The target is sporulation protein SpoOM from Thermoactinomycetaceae.

Target sequence: MVLYRSLARLGIGGTTVDAQIEEEQFRPGDVIKGEIKIRGGQAEQQIDDIYMYLMVTVSKNGRKASHLMQQYPLSHSMIIQKDEIKKVPFQIKLPMETPMSTGSFPVYLKTGLDIKMSLDPTDLDKIEVVPANLVQKILKKIEDADFILYRIHNEYDPQQKPYPFFQMFQFRPTGRYHGYVDELNVFFKVTDMSIRMDIELIRSDRVLNSQFSWEYHDPKGTLMINNERVIRDPLEKIDEMLNRKMH

Starting minibinder sequence: MSKIERELAEFLKENLKGFDPEEFEKLDEEYKDFLLNFYKRYKQLPPEEREKKLEGLKEFLEEEMGK

Predicted structure:
Amino acid sequence: MVLYRSLARLGIGGTTVDAQIEEEQFRPGDVIKGEIKIRGGQAEQQIDDIYMYLMVTVSKNGRKASHLMQQYPLSHSMIIQKDEIKKVPFQIKLPMETPMSTGSFPVYLKTGLDIKMSLDPTDLDKIEVVPANLVQKILKKIEDADFILYRIHNEYDPQQKPYPFFQMFQFRPTGRYHGYVDELNVFFKVTDMSIRMDIELIRSDRVLNSQFSWEYHDPKGTLMINNERVIRDPLEKIDEMLNRKMH
Amino acid sequence: MSKIERELAEFLKENLKGFDPEEFEKLDEEYKDFLLNFYKRYKQLPPEEREKKLEGLKEFLEEEMGK
Repeated sequence: MVLYRSLARLGIGGTTVDAQIEEEQFRPGDVIKGEIKIRGGQAEQQIDDIYMYLMVTVSKNGRKASHLMQQYPLSHSMIIQKDEIKKVPFQIKLPMETPMSTGSFPVYLKTGLDIKMSLDPTDLDKIEVVPANLVQKILKKIEDADFILYRIHNEYDPQQKPYPFFQMFQFRPTGRYHGYVDELNVFFKVTDMSIRMDIELIRSDRVLNSQFSWEYHDPKGTLMINNERVIRDPLEKIDEMLNRKMH
Repeated sequence: MSKIERELAEFLKENLKGFDPEEFEKLDEEYKDFLLNFYKRYKQLPPEEREKKLEGLKEFLEEEMGK
């Protein structure tokens, strides 16, 4: 029966993995819940680990690449029998720094099994990530000031911390700022405690840069963060930058 | 095309002069992203806010296309 052992070593009928995620849309900081379905192959196999990777898409030198943002170890080792089905519940926290997903820059969860002396079976799930609530409100406020968000772009940058990329939101004016601003670029750095917004205004081939930060100290993270008396209006900052002499 | 992309194509046909829904699949990926993201936000607006946003889109497209 040497032939059957040779086929098993070649991985014919091997173990498979499928992650079943309860929801499809998330914000940074959400807990993602689901179940990992493992189906045994043609022989007993030792699974040394179950892992999940948060993968983001970034542009590097004009080419899109996947970047590992977070690894989640999900389980201890186990043995799976021939044709056995095991279901492993999971929950993971999406980092606050997770970029908004787009068609050009998708976000994935990659699930894998570390199998002794075999190739790892994997599963890849696209998830929709929308901006954090405060970021979404800021973006809407900019758009309501007659800007159009025309491009969202993720760029690799090894100097960025804690992750080596940034997401840029690119706007052009469609009204009151038309003729005064050629382009408005906005960058966010979001943590559990703060949001920093970097602003880049382009006017007559000059680039103006500014930083604008919101700190929130409410342990519950609700009313004080959204209090307009505490949160400075980003449009006021844009107007201040434009009132500076630029010749 | 996905369901949301078909909705977008019909929206563009109804609101942009001379837009051909069959040309939607020929748009580059970044342009499709822009239009789809715009449409998703547009749908969530109260009706009284939509006309101004649509006019902003038309102005932007005319400037970008030179038409």

Every structure and outcome here reflects a computed view of the interface, not a laboratory measurement.

## Variant 1: F34V

Is F34V in the binder a good idea or a bad idea?

Result: A bad idea; predicted binding drops sharply. In the starting design, F34 on helix 3 rests against the target's I148, L149 and Y150. Valine may be too short to cover this strand, and the variant has no reliable placement on the target.

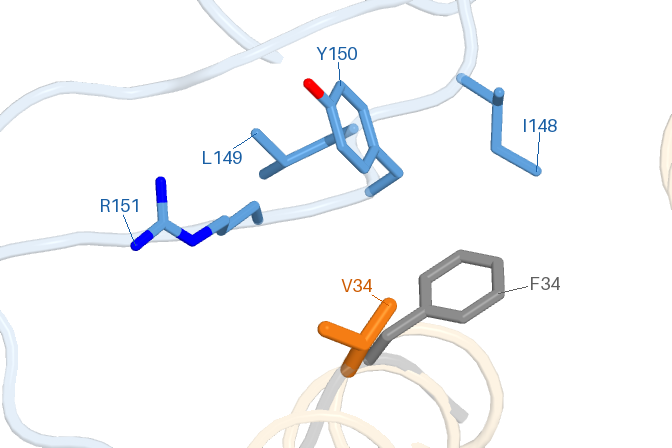
F34V laid onto the earlier design's pose, with the old side chain gray, the new one orange and target I148, L149, Y150 and R151 blue. Each close-up shows one of several predicted models, with close polar atoms joined by dashes; the text follows the consensus of the predictions, so the two can differ.

## Variant 2: K52Y

Is K52Y predicted to improve on the current lead?

Result: No, it is a large step backward. The binder's K52, on helix 4, forms a salt bridge with target D146. With tyrosine the binding position becomes uncertain, possibly because a neutral ring cannot replace that charge pairing.

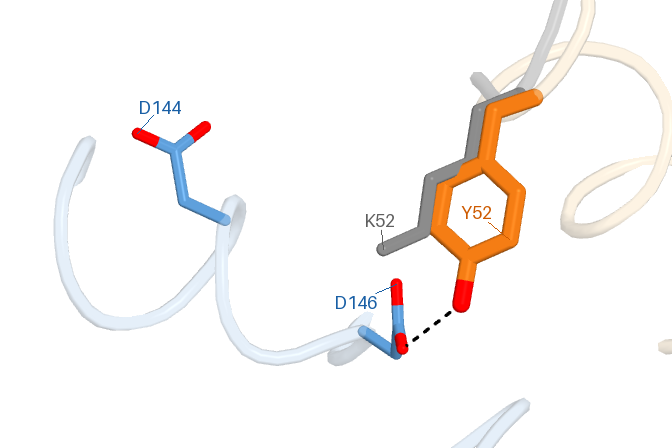
K52Y beside target D144 and D146.

## Variant 3: F34L

What is the verdict on F34L?

Result: Unfavourable; modelled binding falls steeply. Leucine keeps the position hydrophobic, yet no dependable complex emerges. Phenylalanine's flat ring may fit target I148, L149 and Y150 in a way that a branched chain cannot.

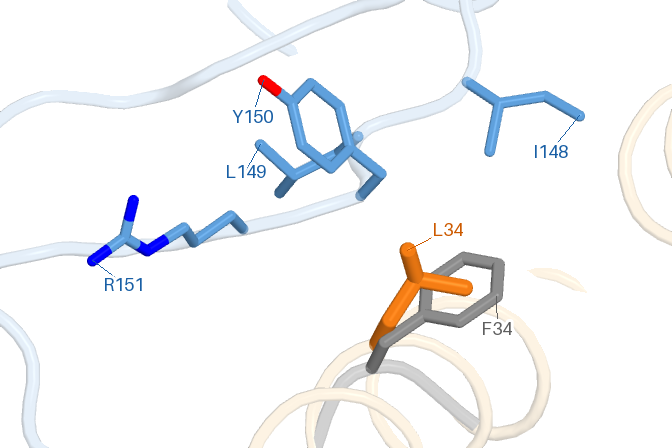
F34L with target I148, L149, Y150 and R151.

## Variant 4: F34S

If the binder carried F34S, would it bind more strongly?

Result: No, binding is expected to weaken greatly. Small, polar serine probably leaves bare the target patch at I148 to Y150 that F34 covers, though its own contacts cannot be assigned reliably.

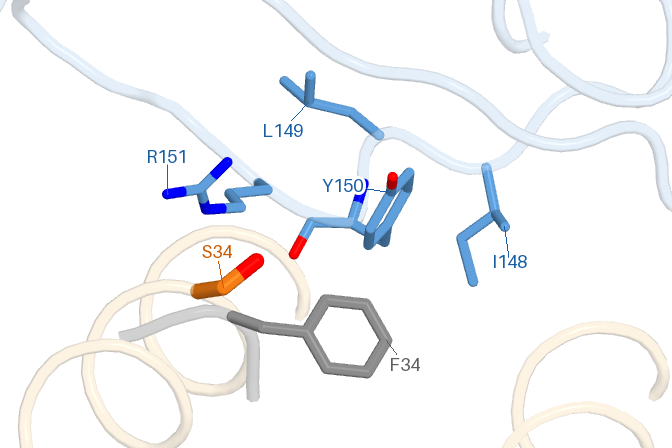
F34S overlaid on the earlier pose, with target I148, L149, Y150 and R151.

## Variant 5: K53T

How about K53T: good or bad for binding?

Result: Bad; predicted affinity drops a long way. On binder helix 4, K53 hydrogen-bonds to the backbone of target E143 and forms a salt bridge with D144. Threonine likely lacks the reach and charge to serve this acidic spot, and the variant is not convincingly docked.

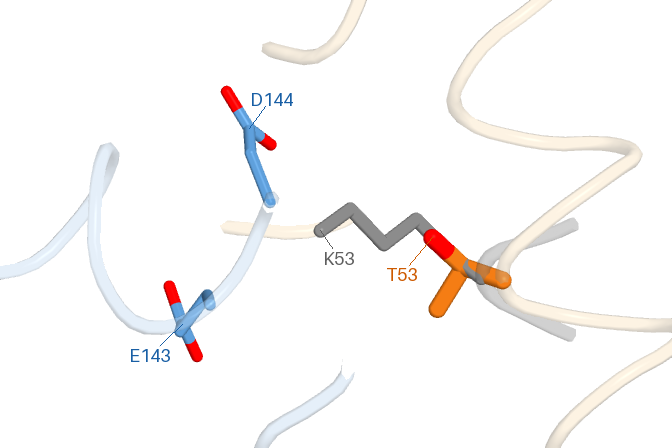
K53T overlaid on the earlier pose, with target E143 and D144.

## Variant 6: F38L

Does the prediction put F38L ahead of the current lead?

Result: No, far behind. F38, on binder helix 3, leans on target I148, as do the binder's F34, L57 and F60. The leucine variant's placement is doubtful; the smaller side chain may leave a gap in this hydrophobic cluster.

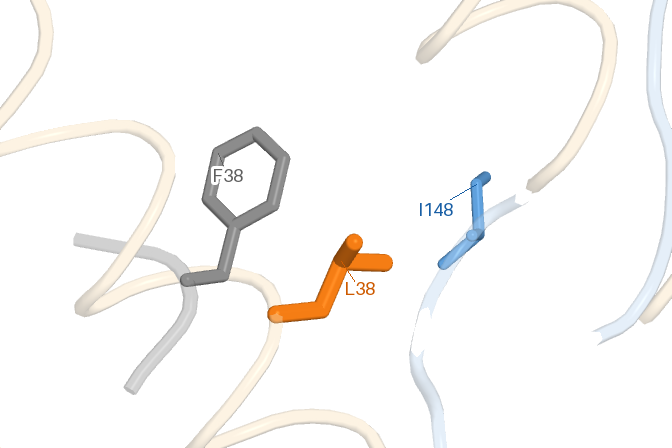
F38L next to target I148.

## Variant 7: E63R

What verdict does E63R earn?

Result: Favourable; predicted binding rises greatly. E63, on binder helix 4, hydrogen-bonds to target H178. Arginine instead lies against H178 and hydrogen-bonds to the backbone of target P173. Its length and ability to donate hydrogen bonds plausibly suit this edge of the site. This variant becomes the current lead, and E63R is carried forward.

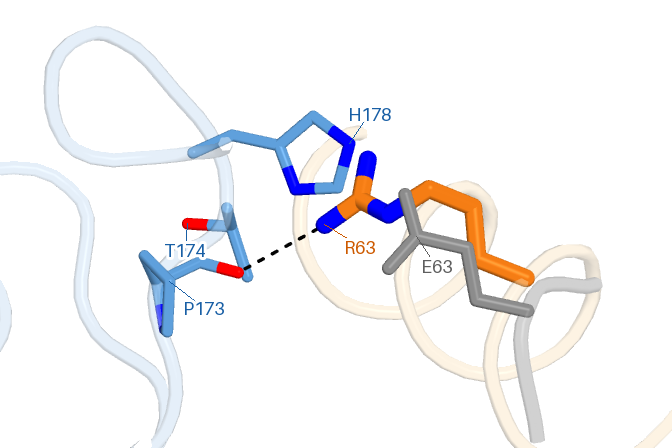
E63R with target P173, T174 and H178.

## Variant 8: F34V

With R63 in place, would F34V strengthen binding?

Result: No, it is predicted to weaken binding severely. F34 still covers target I148, L149 and Y150 in the current lead, and valine again leaves the complex uncertain. R63 apparently cannot compensate for losing the ring.

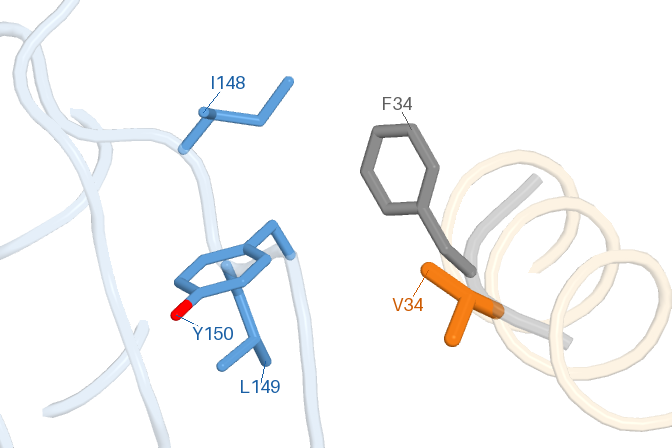
F34V superimposed on the earlier pose, with target I148, L149 and Y150.

## Variant 9: F34L

Is F34L a good or bad idea alongside R63?

Result: Bad; computed binding is much weaker. The fit of F34 against target I148 to Y150 gives way to an unreliable arrangement. The same outcome in both backgrounds suggests that hydrophobicity alone is not enough here.

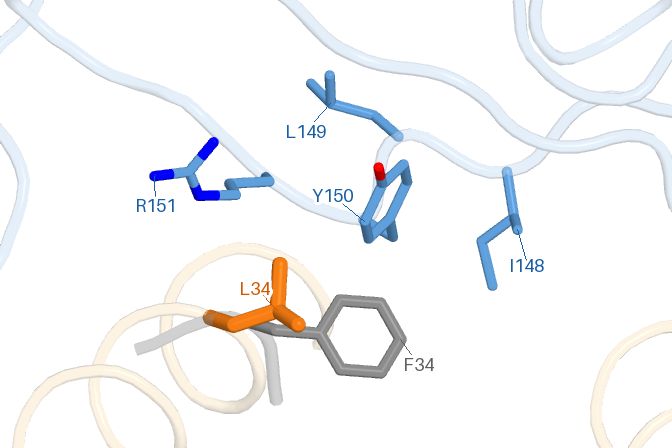
F34L superimposed on the earlier pose, with target I148, L149, Y150 and R151.

## Variant 10: E64K

Is E64K expected to be an improvement on the current lead?

Result: No, a major setback. E64, on binder helix 4, forms a salt bridge with target R172, whereas lysine makes no lasting contact with the target. Reversing the charge probably turns attraction into repulsion.

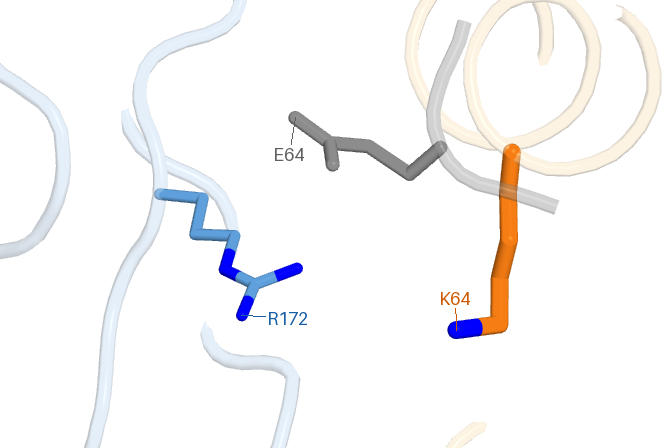
E64K with target R172.

## Variant 11: E49K

How should E49K be judged?

Result: Unfavourably; predicted binding goes far down. E49, on binder helix 4, pairs with the positive K140 of the target but also sits near its negative D144. Lysine might suit D144, yet the variant finds no trustworthy binding position. Losing the K140 salt bridge may outweigh any relief from repulsion.

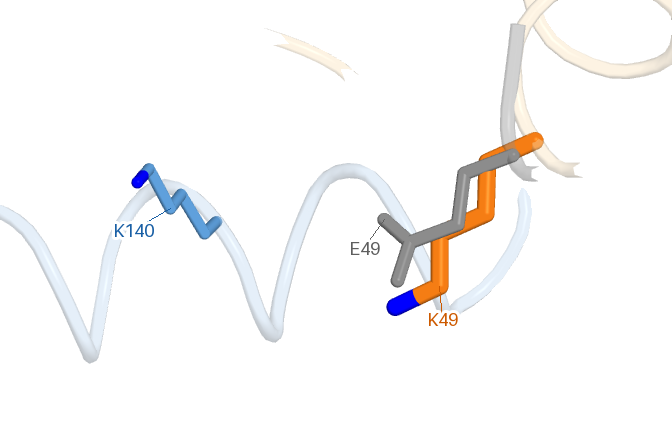
E49K with target K140.

## Variant 12: F38Y

Would a binder carrying F38Y hold the target more tightly?

Result: No, modelled binding weakens, though less drastically than in the other losses so far. Tyrosine touches target I148 just as phenylalanine does, so the contacts do not explain the decline. The added hydroxyl may be awkward in nonpolar surroundings.

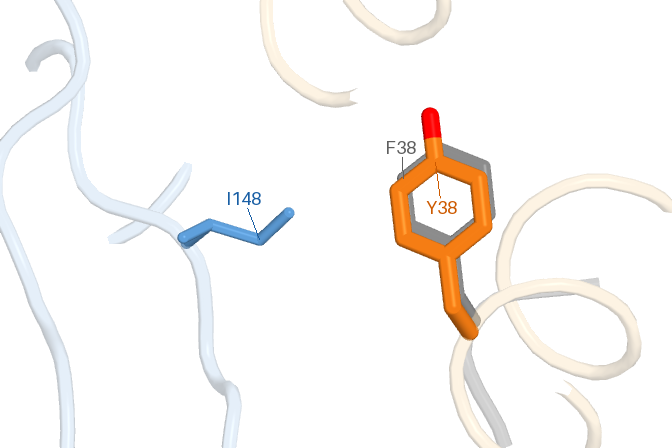
F38Y beside target I148.

## Variant 13: K52Y

Now that the binder has R63, is K52Y a good move or a bad one?

Result: A bad one; expected affinity falls sharply. This time tyrosine sits against target D146 and hydrogen-bonds to it, but lysine's salt bridge is gone. Charge seems to matter more here than simply making contact.

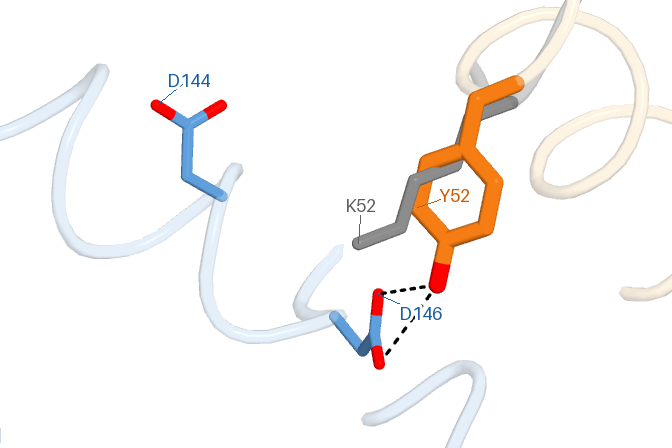
K52Y with target D144 and D146.

## Variant 14: E49L

Is E49L predicted to beat the current lead?

Result: No, it fares far worse. Leucine removes both the salt bridge to target K140 and the like charge near D144, and the docking becomes unreliable. Since neutral and positive replacements both lose, the binder's negative charge here appears valuable.

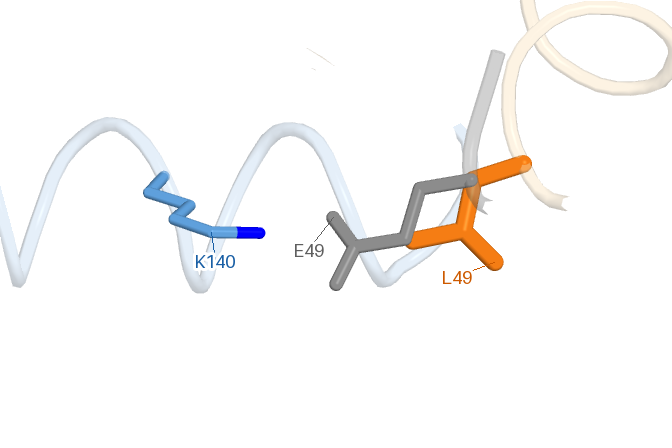
E49L with target K140.

## Variant 15: R41Q

What is the verdict for R41Q?

Result: Unfavourable; computed binding declines steeply. R41, on binder helix 3, forms a salt bridge with target E143 and rests on L149. Shorter, neutral glutamine may be unable to fill either role, and no clear binding mode emerges.

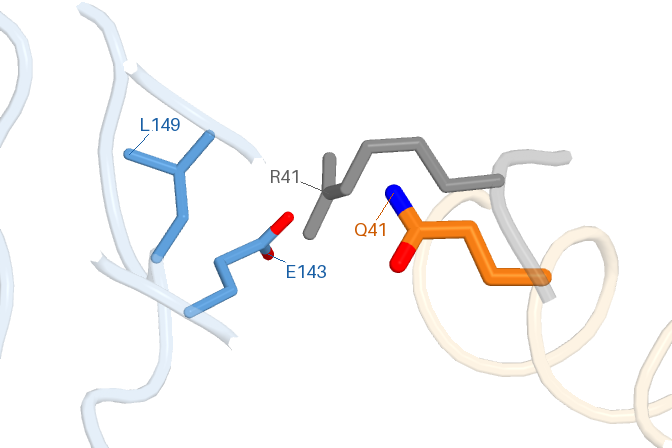
R41Q with target E143 and L149.

## Variant 16: F34Y

Would binding get stronger with F34Y?

Result: No, it is predicted to get much weaker. Tyrosine retains the ring that F34 sets against target I148, L149 and Y150, yet the variant cannot be placed with confidence. Taken with valine, leucine and serine, this suggests a close nonpolar fit with little tolerance for an extra hydroxyl.

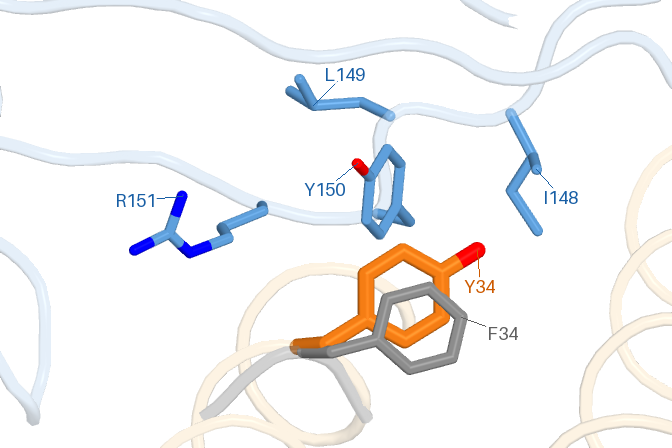
F34Y laid onto the earlier pose, with target I148, L149, Y150 and R151.

## Variant 17: K53R

And K53R: good idea or bad idea?

Result: A good idea; predicted affinity rises. The binder's K53 bonds to the backbone of target E143 and pairs with D144. Arginine gives up that backbone hydrogen bond, but lies along E143 and forms salt bridges with both E143 and D144. Its broad charged tip may span these acids well enough to offset the nearby positive charge of target K140. The substitution is kept in the current lead.

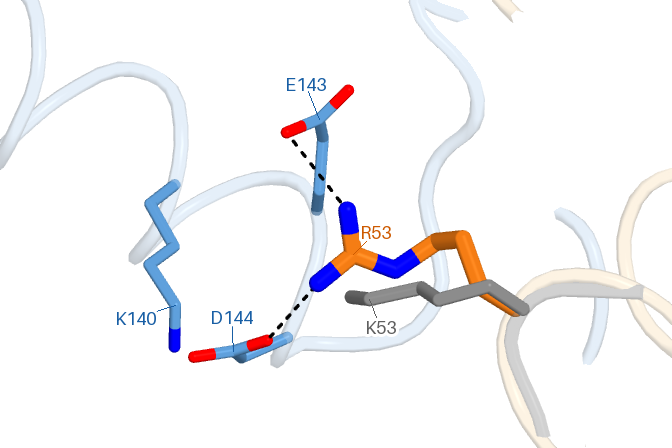
K53R with target K140, E143 and D144.

## Which design is best overall?

The design carrying K53R and E63R is predicted to bind far better than the start, and its interface is modelled with confidence.

Final sequence: MSKIERELAEFLKENLKGFDPEEFEKLDEEYKDFLLNFYKRYKQLPPEEREKRLEGLKEFLEREMGK

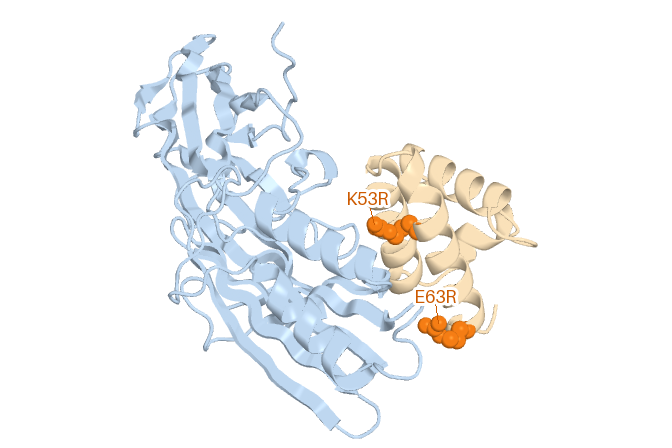
The final complex, with the target pale blue, the binder pale orange and the K53R and E63R side chains as orange spheres.

## What does this target want from a binder?

The predictions favor a hydrophobic centre over target I148 to Y150, built from binder F34, F38, L57 and F60. Phenylalanine outperforms every alternative tried at 34 and 38.

Around that centre they favor complementary charges: binder R41 with target E143, E49 with K140, K52 with D146, and E64 with R172. Arginine is preferred at binder position 53, facing target E143 and D144, and especially at 63, reaching target P173 and H178.

Binder E29 and E30 also pair with target K64 and R151, while binder D33, N37 and E59 touch target loops. These positions, like 57 and 60, are untested, so their importance is unknown.

The predictions argue against shrinking F34 or F38, adding a hydroxyl to either ring, or removing or reversing the charges at binder positions 41, 49, 52, 53 and 64.